# Nanobody replacements against a UspA domain-containing protein

The target is a UspA domain-containing protein from a Chloroflexota bacterium.

Target sequence: MWVALVDGTINDSLIIKTAQGFIKNKEPLRLLYVIEVSRKFPVDKEIPELTQIAEKYLDRLEEDGKFHVNADIVQSRSVKSALIALSKEDDVEGIILGENALSDAYPQEFSQIIKNVQCNIIFCNTYANNQKENK

Starting nanobody, numbered sequentially along the chain: QVQLQESGGGLVQPGGSLRLSCAASGSVSSDNVMGWYRQTPGNQRELVATIKSDGTTKYADSLKGRFTISRENAENTVYLQMNSLKPEDTAIYYCKYDQLRGPTILRRYWGQGTQVTVSS

Predicted starting complex, target first:
């Protein structure tokens, strides 16, 4: 199964559209939503305001007629750590994300992900899409 | 990861009964909500019934008295007993799993659906 990494921003539309191309038959669209937790706090600190934002976003996606949205809302120190952990699940064939989901890309950060990820990765070019919409 | 296995759908005549089941497997939390929703072509999914792990139930107002949700605690399986079925009950019935609390993961998953058809 393919998983779309989303953050609740406009960038998600391209990522979701791309992920829909990998849905076989009537399989649910699977999403990962990451809440990054500052190292000042335990990673399992309850953050109801951010959780509520994520849940409302997922509700809107389902209302827009994108039935069968399966989602994990995960608290993690980083998107990279959450991505690597997801890639180790047996049923995950690949993960679809925007290049902006990782910090402004230094090549060594990209290399770390490839070395540790245990599934396929598709990067959507969300930068070009954002430039068009900002005009 | 949580997997949902639905069964029990089919073709039934008006006035008949069916029992749907949905088994959750994998990393199933002890504190969850499972339930049933249904959908006809071109329409939004609608609530049928939910049941919390503590046994608390909720039903759509229009379906009270005809449908009963129950669960087997040890097996993470929920059942929907559907009685006095009408042609209007024809739909795809989806199992839903919600993990509403967890230290670092909240989950909301759907089954693949099972067809219920009520026709002469």
């Amino acid at each position: 199964m393919w998983v779309a990494l989303v953050d609740g921003t406009i960038n998600d539309s391209l990522i979701i559209k791309t992920a829909q191309g990998f849905i076989k038959n009537k399989e649910p669209l699977r999403l990962l939503y990451v809440i990054e937790v500052s190292r000042k706090f335990p990673v399992d600190k309850e953050i109801p305001e951010l959780t509520q934002i994520a849940e409302k976003y997922l509700d809107r996606l389902e209302e827009d007629g994108k039935f069968h949205v399966n989602a994990d809302i995960v608290q993690s120190r980083s998107v990279k750590s959450a991505l690597i952990a997801l890639s180790k699940e047996d049923d995950v064939e690949g993960i679809i994300l925007g290049e902006n989901a990782l910090s402004d890309a230094y090549p060594q950060e990209f290399s770390q992900i490839i070395k540790n990820v245990q599934c396929n990765i598709i990067f959507c070019n969300t930068y070009a899409n954002n430039q068009k919409e900002n005009k | 990861q949580v997997q949902l296995q639905e069964s029990g759908g089919g073709l039934v005549q008006p006035g008949g009964s069916l029992r749907l089941s949905c088994a959750a497997s994998g990393s199933v939390s002890s504190d969850n909500v499972m339930g049933w929703y249904r959908q006809t072509p071109g329409n939004q999914r609608e609530l049928v019934a939910t049941i919390k792990s503590d046994g608390t139930t909720k039903y759509a107002d229009s379906l009270k008295g005809r449908f009963t949700i129950s669960r087997e605690n040890a097996e993470n399986t929920v059942y929907l007993q559907m009685n006095s079925l009408k042609p209007e009950d024809t739909a795809i019935y989806y199992c839903k799993y919600d993990q509403l609390r967890g230290p670092t993961i909240l989950r909301r998953y759907w089954g693949q659906g099972t067809q219920v058809t009520v026709s002469s």

All structures and binding effects here are predictions from computer-built interfaces, not measurements.

Mutant 1. Arg107Val and Arg108Thr, in the nanobody's CDR3, are predicted to destabilize the complex severely. In the starting design, the current baseline, Arg107 forms a salt bridge with target Asp72, while Arg108 reaches across Leu58 to the acidic Asp59 and Glu62 on a target helix. Short, uncharged side chains can do neither, which may explain why no reliable binding arrangement emerges. The baseline stays.

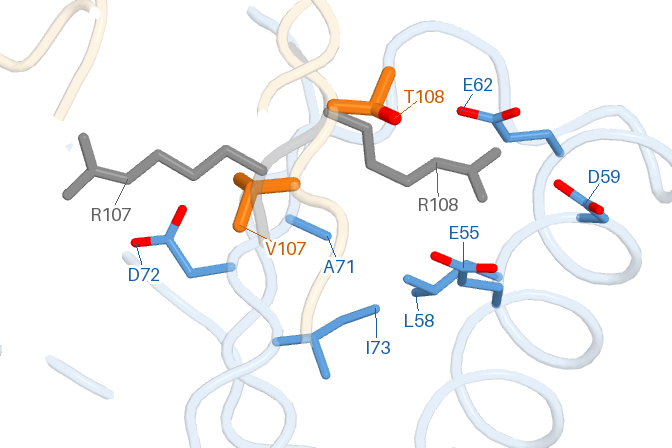
Arg108Thr and Arg107Val overlaid on the baseline pose near target Asp59, Glu62 and Asp72, with old side chains gray, new ones orange and target residues blue. These views use one predicted model apiece and draw its polar contacts as dashes; a bond that most other predictions lack is treated as absent in the text.

Mutant 2. With Thr104Val, Leu106Asp and Arg108Phe, affinity is expected to fall sharply. In the baseline, Thr104 and Leu106 form backbone hydrogen bonds with Gln75 and Ile73 of a target strand, and Leu106 rests against target Thr51. The mutant cannot be placed with confidence and is dropped. Adding a negative charge and removing a positive one probably suits this acidic surface poorly.

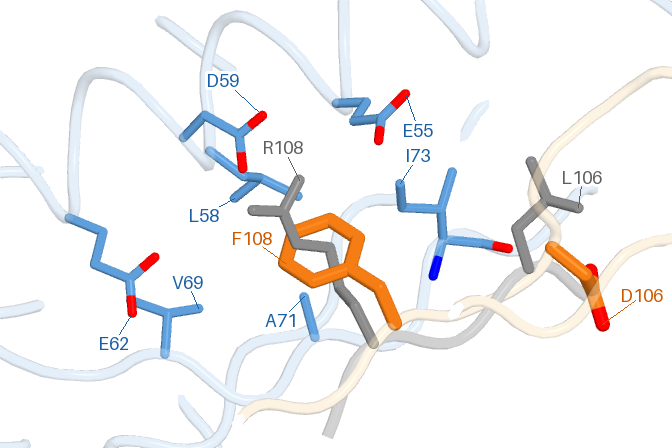
Arg108Phe and Leu106Asp, with target Glu55, Asp59, Glu62 and Ile73.

Mutant 3. Ile105Thr plus Arg108Gly is predicted to destabilize the complex greatly, so the baseline holds. Ile105 lies against target Asp72 and Val74, and threonine offers less nonpolar surface there. Glycine gives up the whole arginine side chain and may loosen the backbone that bonds to target Ala71. With no dependable model of the complex, these remain inferences.

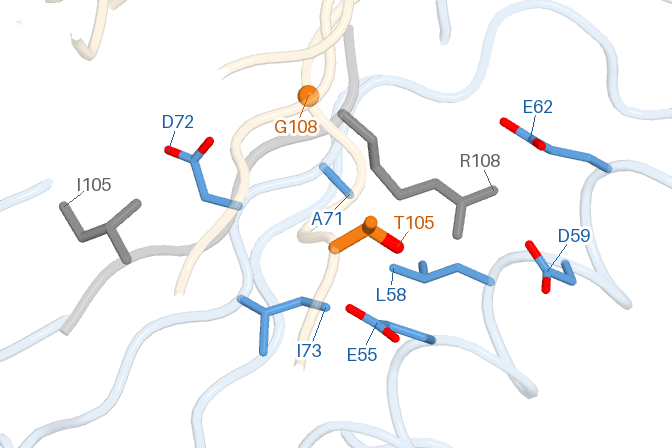
Arg108Gly and Ile105Thr superimposed on the baseline pose, with target Asp59, Glu62, Ala71 and Asp72.

Mutant 4. Thr104Asn, Arg108Tyr and Tyr109Phe are together expected to reduce affinity substantially, and are not kept. The binding mode becomes uncertain. Phenylalanine lacks the hydroxyl with which Tyr109 bonds to target Asp72, and tyrosine at 108 cannot form salt bridges. Loss of Arg108 is common to every mutant so far, making it the leading suspect.

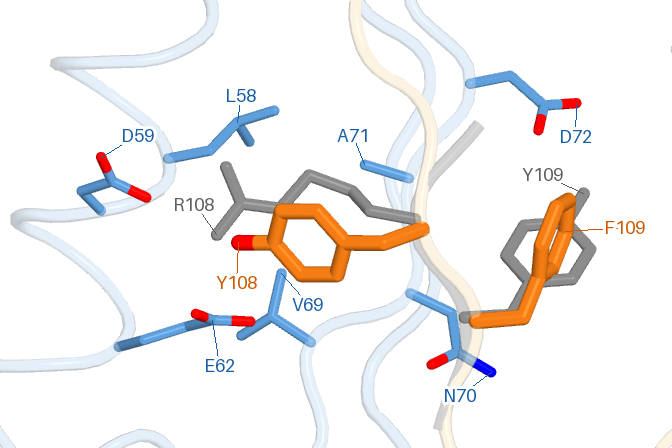
Arg108Tyr and Tyr109Phe laid over the baseline pose, near target Asp59, Glu62, Asn70 and Asp72.

Mutant 5. The replacements Pro103Ser, Thr104Asn and Ile105His are predicted to stabilize the complex. Pro103 only grazed the target, whereas serine hydrogen-bonds to the backbone of target Asp44. Asn104 keeps the backbone bond to target Gln75 and lies against Asp44 and Gln75, giving up contact with Val43. His105 still touches target Val74 and adds a hydrogen bond to Asp72, which isoleucine's side chain cannot make. Polar groups seem to suit this stretch, though no single replacement can take the credit. This becomes the baseline.

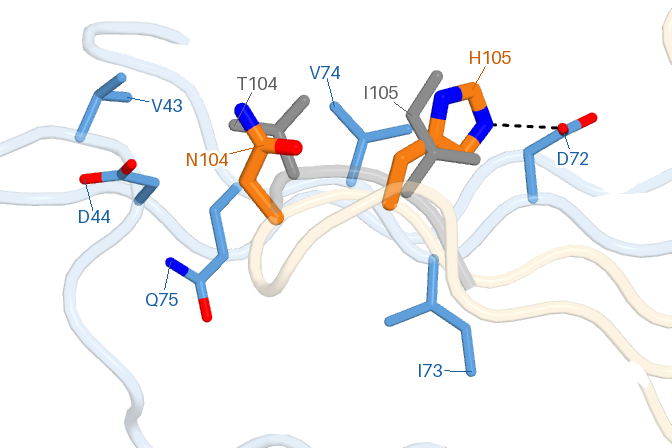
Thr104Asn and Ile105His beside target Asp44, Asp72, Val74 and Gln75.

Mutant 6. Asn104Val with Leu106Phe leaves predicted affinity essentially unchanged. Both keep their backbone bonds to the target strand, and phenylalanine meets target Thr51 as leucine did, suggesting some freedom in these side chains. Elsewhere, nanobody Arg101 gains a salt bridge to target Glu89, while hydrogen bonds from Arg108 to target Glu55 and from Tyr109 to target Asp72 disappear. The baseline remains mutant 5.

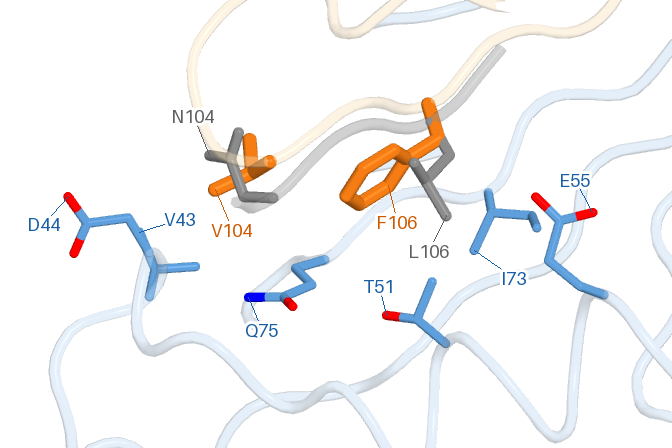
Asn104Val and Leu106Phe, with target Asp44, Thr51, Ile73 and Gln75.

Mutant 7. For Lys96Pro and Leu106Pro, the prediction is a strongly destabilized complex. Lys96, at the base of CDR3, has no lasting target contact, but Leu106 pairs its backbone with target Ile73. Proline has no amide hydrogen to donate and restricts the backbone, so it could break that pairing or, at 96, distort the loop. No trustworthy pose is found, and neither replacement is kept.

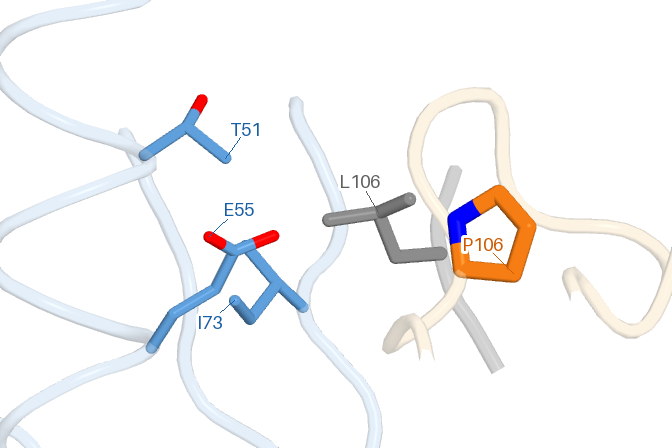
Leu106Pro near target Thr51, Glu55 and Ile73.

Mutant 8. Leu106Ile and Arg108Tyr are expected to reduce affinity drastically. Isoleucine preserves the nonpolar character next to target Thr51 and Ile73, although it branches closer to the backbone. The likelier cause is tyrosine, which removes the charge facing target Asp59 and Glu62. The modelled placement is unreliable, and the baseline stands.

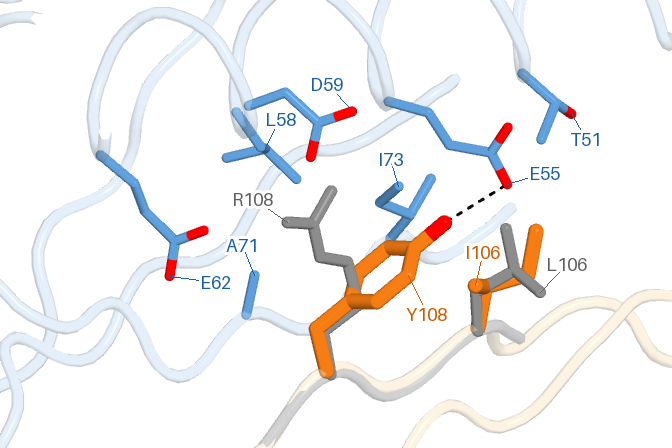
Arg108Tyr and Leu106Ile, with target Thr51, Asp59, Glu62 and Ile73.

Mutant 9. Combining Ser103Gly with Asn104Val is predicted to destabilize the complex markedly, leaving no well-defined pose. Valine at 104 was tolerated in mutant 6, so suspicion falls on glycine or on the combination. Glycine may forfeit the hydrogen bond from Ser103 to target Asp44 and make the loop too flexible. The pair is set aside.

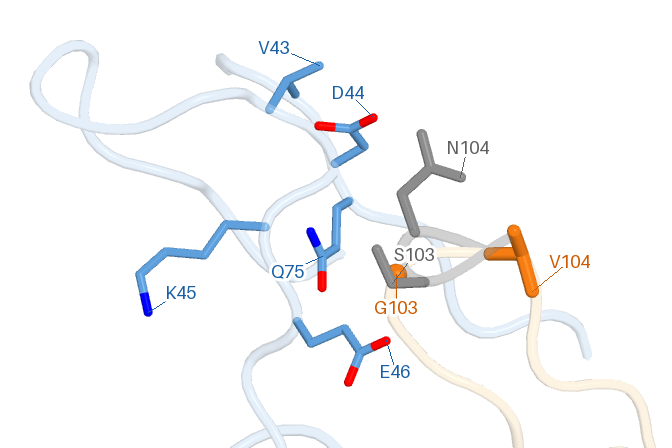
Asn104Val and Ser103Gly beside target Val43, Asp44, Glu46 and Gln75.

Mutant 10. Ser103Asn and Arg108Glu bring a large expected drop in affinity and are discarded. Asparagine could in principle still hydrogen-bond to target Asp44. Glutamate, however, puts a negative charge where arginine paired with target Asp59 and Glu62. Repulsion is a plausible reason that no convincing complex is modelled.

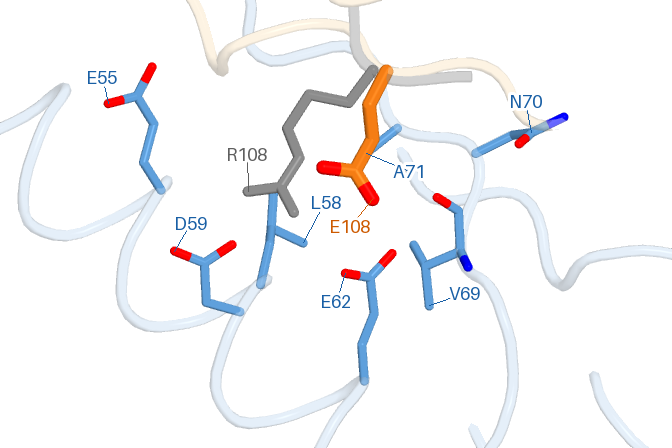
Arg108Glu placed on the baseline pose, near target Glu55, Asp59 and Glu62.

Mutant 11. Val28Leu in CDR1 and Leu100Arg in CDR3 are predicted to enhance affinity. Neither position touches the target consistently, before or after. In the nanobody framework, Gln1 gains a hydrogen bond to target Asp91, Arg45 shifts its contacts from target Glu62 to Glu63, and Tyr94 leaves target His68. Leu106 also loses touch with target Thr51. These exchanges do not clearly explain the gain, though added positive charge might complement the acidic surface. Both replacements enter the baseline.

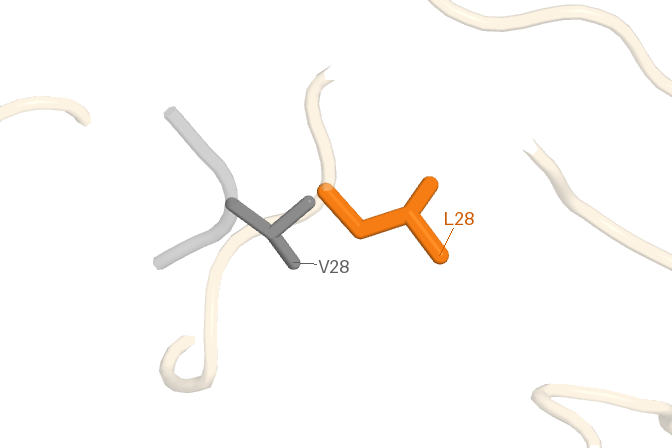
Val28Leu, with no target residue close enough to be drawn.

Mutant 12. Ser103Asn together with Arg107Gln is predicted to stabilize the complex. Asn103 hydrogen-bonds to the backbone of target Asp44 and extends the contact to Glu46. Arg107 had salt bridges with target Asp72 and Glu89 but sat close to the target's positively charged Arg30. Glutamine hydrogen-bonds to Asp72 without that repulsion, which may outweigh the lost bridges. In the framework, Arg45 returns to target Glu62 and Tyr94 to target His68, while Gln1 loses its bond to target Asp91. This is the new baseline, and its Asn103 strengthens the case against Arg108Glu in mutant 10.

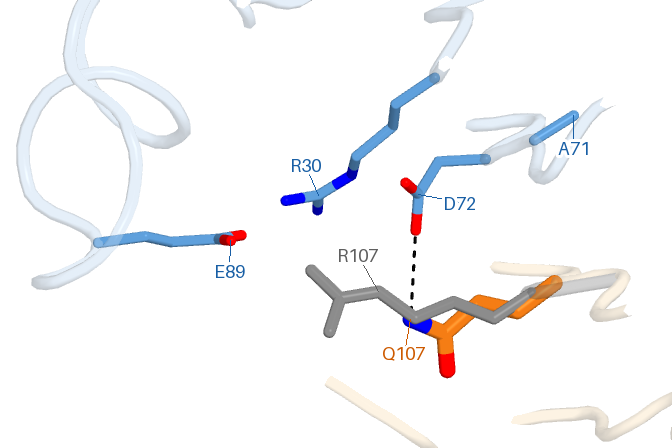
Arg107Gln among target Arg30, Ala71, Asp72 and Glu89.

Mutant 13. Asn104Thr, Gln107Phe and Tyr109Phe are expected to reduce affinity considerably. The nanobody shifts along the target: position 104 moves from target Gln75 to Arg77, 107 from Asp72 to Val74, and 109 from Asn70 to Asp72. Phenylalanine cannot supply the hydrogen bond that Gln107 made to target Asp72, and His105 loses its bond there too. Weaker polar anchoring may let the loop slide out of register. The baseline is retained.

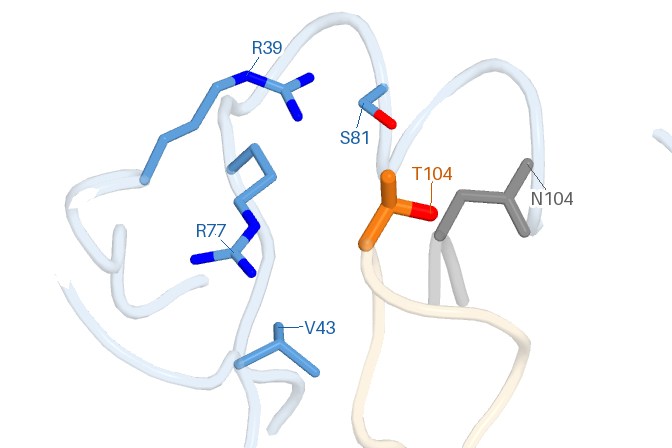
Asn104Thr with the baseline nanobody laid onto the mutant's pose, near target Arg39, Val43, Arg77 and Ser81.

Mutant 14. His105Asn and Leu106Phe are predicted to have no appreciable effect on the stability of the complex. Asn105 only brushes the target strand and loses the hydrogen bond to Asp72, while Phe106 preserves the contacts with target Thr51 and Ile73. A new backbone bond from Asn103 to target Gln75 and added contact between Gln107 and target Asp72 may compensate. Mutant 12 stays the baseline.

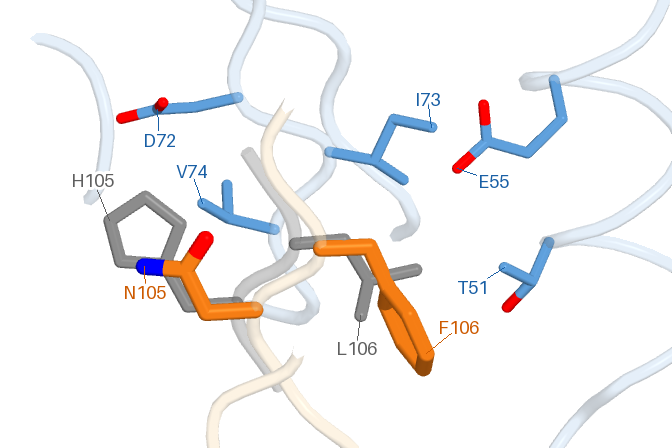
Leu106Phe and His105Asn, with target Thr51, Asp72, Ile73 and Val74.

Mutant 15. With Lys96Ser, His105Gln and Leu106Ala, the complex is predicted to be heavily destabilized. Position 96 loses a faint contact with target Asp59, and Gln105 makes little contact with the strand. Ala106 keeps the backbone bond to target Ile73 but no longer reaches Thr51. Arg108 also loses contact with target Leu58, and Arg45 and Trp110 sit less closely against target Glu62, although Tyr109 regains its bond to target Asp72. Since mutant 14 tolerated weak contact at 105, lost bulk at 106 or the replacement at 96 may matter more. None is carried forward.

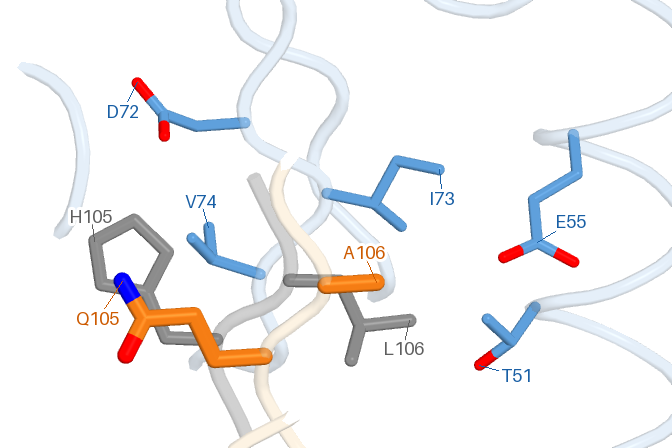
Leu106Ala and His105Gln near target Thr51, Asp72, Ile73 and Val74.

Mutant 16. Arg108Gln paired with Tyr109Arg is expected to reduce affinity steeply, and no credible pose results. Glutamine can hydrogen-bond but has no charge for target Asp59 and Glu62, and position 109 loses the ring that lay against target Asn70. Neighboring side chains on a strand point in opposite directions, so moving the arginine along by one probably cannot restore its salt bridges. The baseline holds.

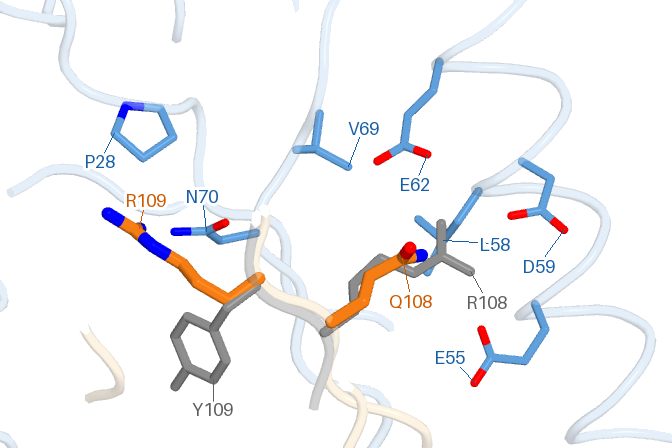
Arg108Gln and Tyr109Arg overlaid on the baseline pose, with target Asp59, Glu62, Val69 and Asn70.

Mutant 17. Asp31Asn, Asn104Pro and His105Arg are predicted to destabilize the complex substantially. Position 31, in CDR1, has no persistent target contact in either form. Pro104 retains a backbone bond to target Gln75 but loses the contact with Asp44, and neighboring Asn103 loses its hold on target Asp44 and Glu46. Arg105 gains salt bridges with target Asp72 and Glu89 but approaches target Arg30, much as Arg107 once did. Repulsion and lost loop contacts may both contribute, and the mutant is dropped.

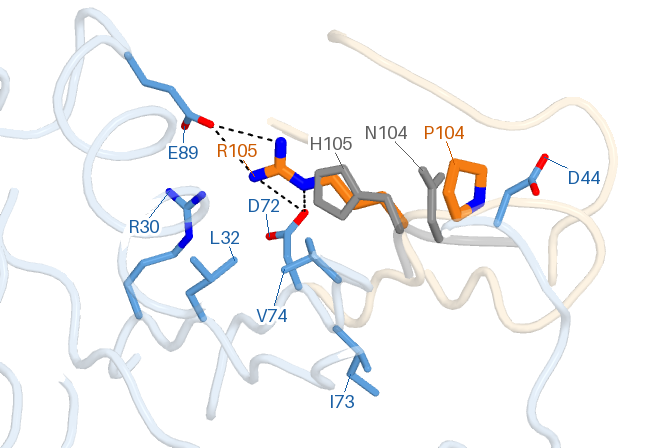
Asn104Pro and His105Arg, with target Arg30, Asp44, Asp72 and Glu89.

Mutant 18. Lys96Ile and Asn103Arg lead to a major predicted reduction in affinity, with no reliable placement on the target. Arginine might seem a match for target Asp44 and Glu46, but it is much longer than the asparagine nestled there, and target Lys45 lies nearby. Isoleucine removes a positive charge near target Asp59. Either could be responsible, and the baseline is unchanged.

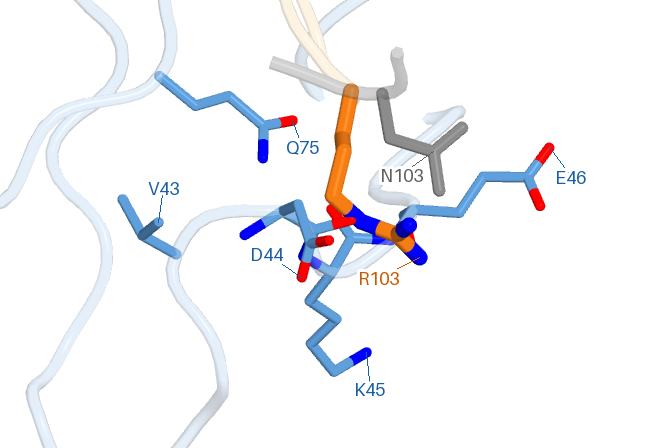
Asn103Arg superimposed on the baseline pose, near target Asp44, Lys45, Glu46 and Gln75.

The best design overall is mutant 12, which differs from the start by Val28Leu, Leu100Arg, Pro103Asn, Thr104Asn, Ile105His and Arg107Gln. Its interface is modelled with confidence, and its predicted affinity is far higher than the starting nanobody's.

Final sequence: QVQLQESGGGLVQPGGSLRLSCAASGSLSSDNVMGWYRQTPGNQRELVATIKSDGTTKYADSLKGRFTISRENAENTVYLQMNSLKPEDTAIYYCKYDQRRGNNHLQRYWGQGTQVTVSS

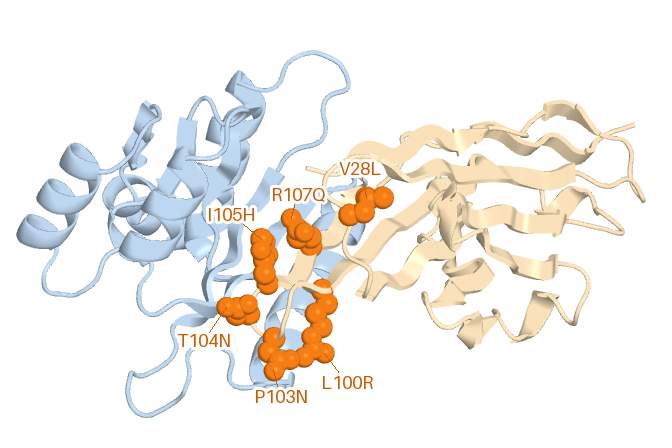
The whole final complex, with the target pale blue, the nanobody pale orange and side chains that differ from the start as orange spheres.

For this target, the predictions favor a CDR3 that runs along the target's strand, with nanobody positions 104, 106, 108 and 110 hydrogen-bonded to target Gln75, Ile73, Ala71 and Asn70. Arg108 appears central, pairing with target Asp59 and Glu62. Every mutant lacking it fares far worse, although it is never replaced alone. Framework Arg45 and Trp110 also engage target Glu62, while Tyr94 and Trp110 lie against target His68.

The favored side chains are a compact polar one at 103 for target Asp44, a sizeable nonpolar one such as leucine or phenylalanine at 106 for target Thr51, and tyrosine at 109 for target Asn70. Position 104 accepts asparagine or, in some contexts, valine. Around target Asp72, the models prefer neutral hydrogen-bond donors such as His105 and Gln107, perhaps because target Arg30 penalizes a positive charge there.

Although these lessons come from combined replacements, the predictions argue against losing Arg108, replacing Lys96, putting glycine or arginine at 103, placing proline at 104 or 106, and making position 106 tiny or acidic.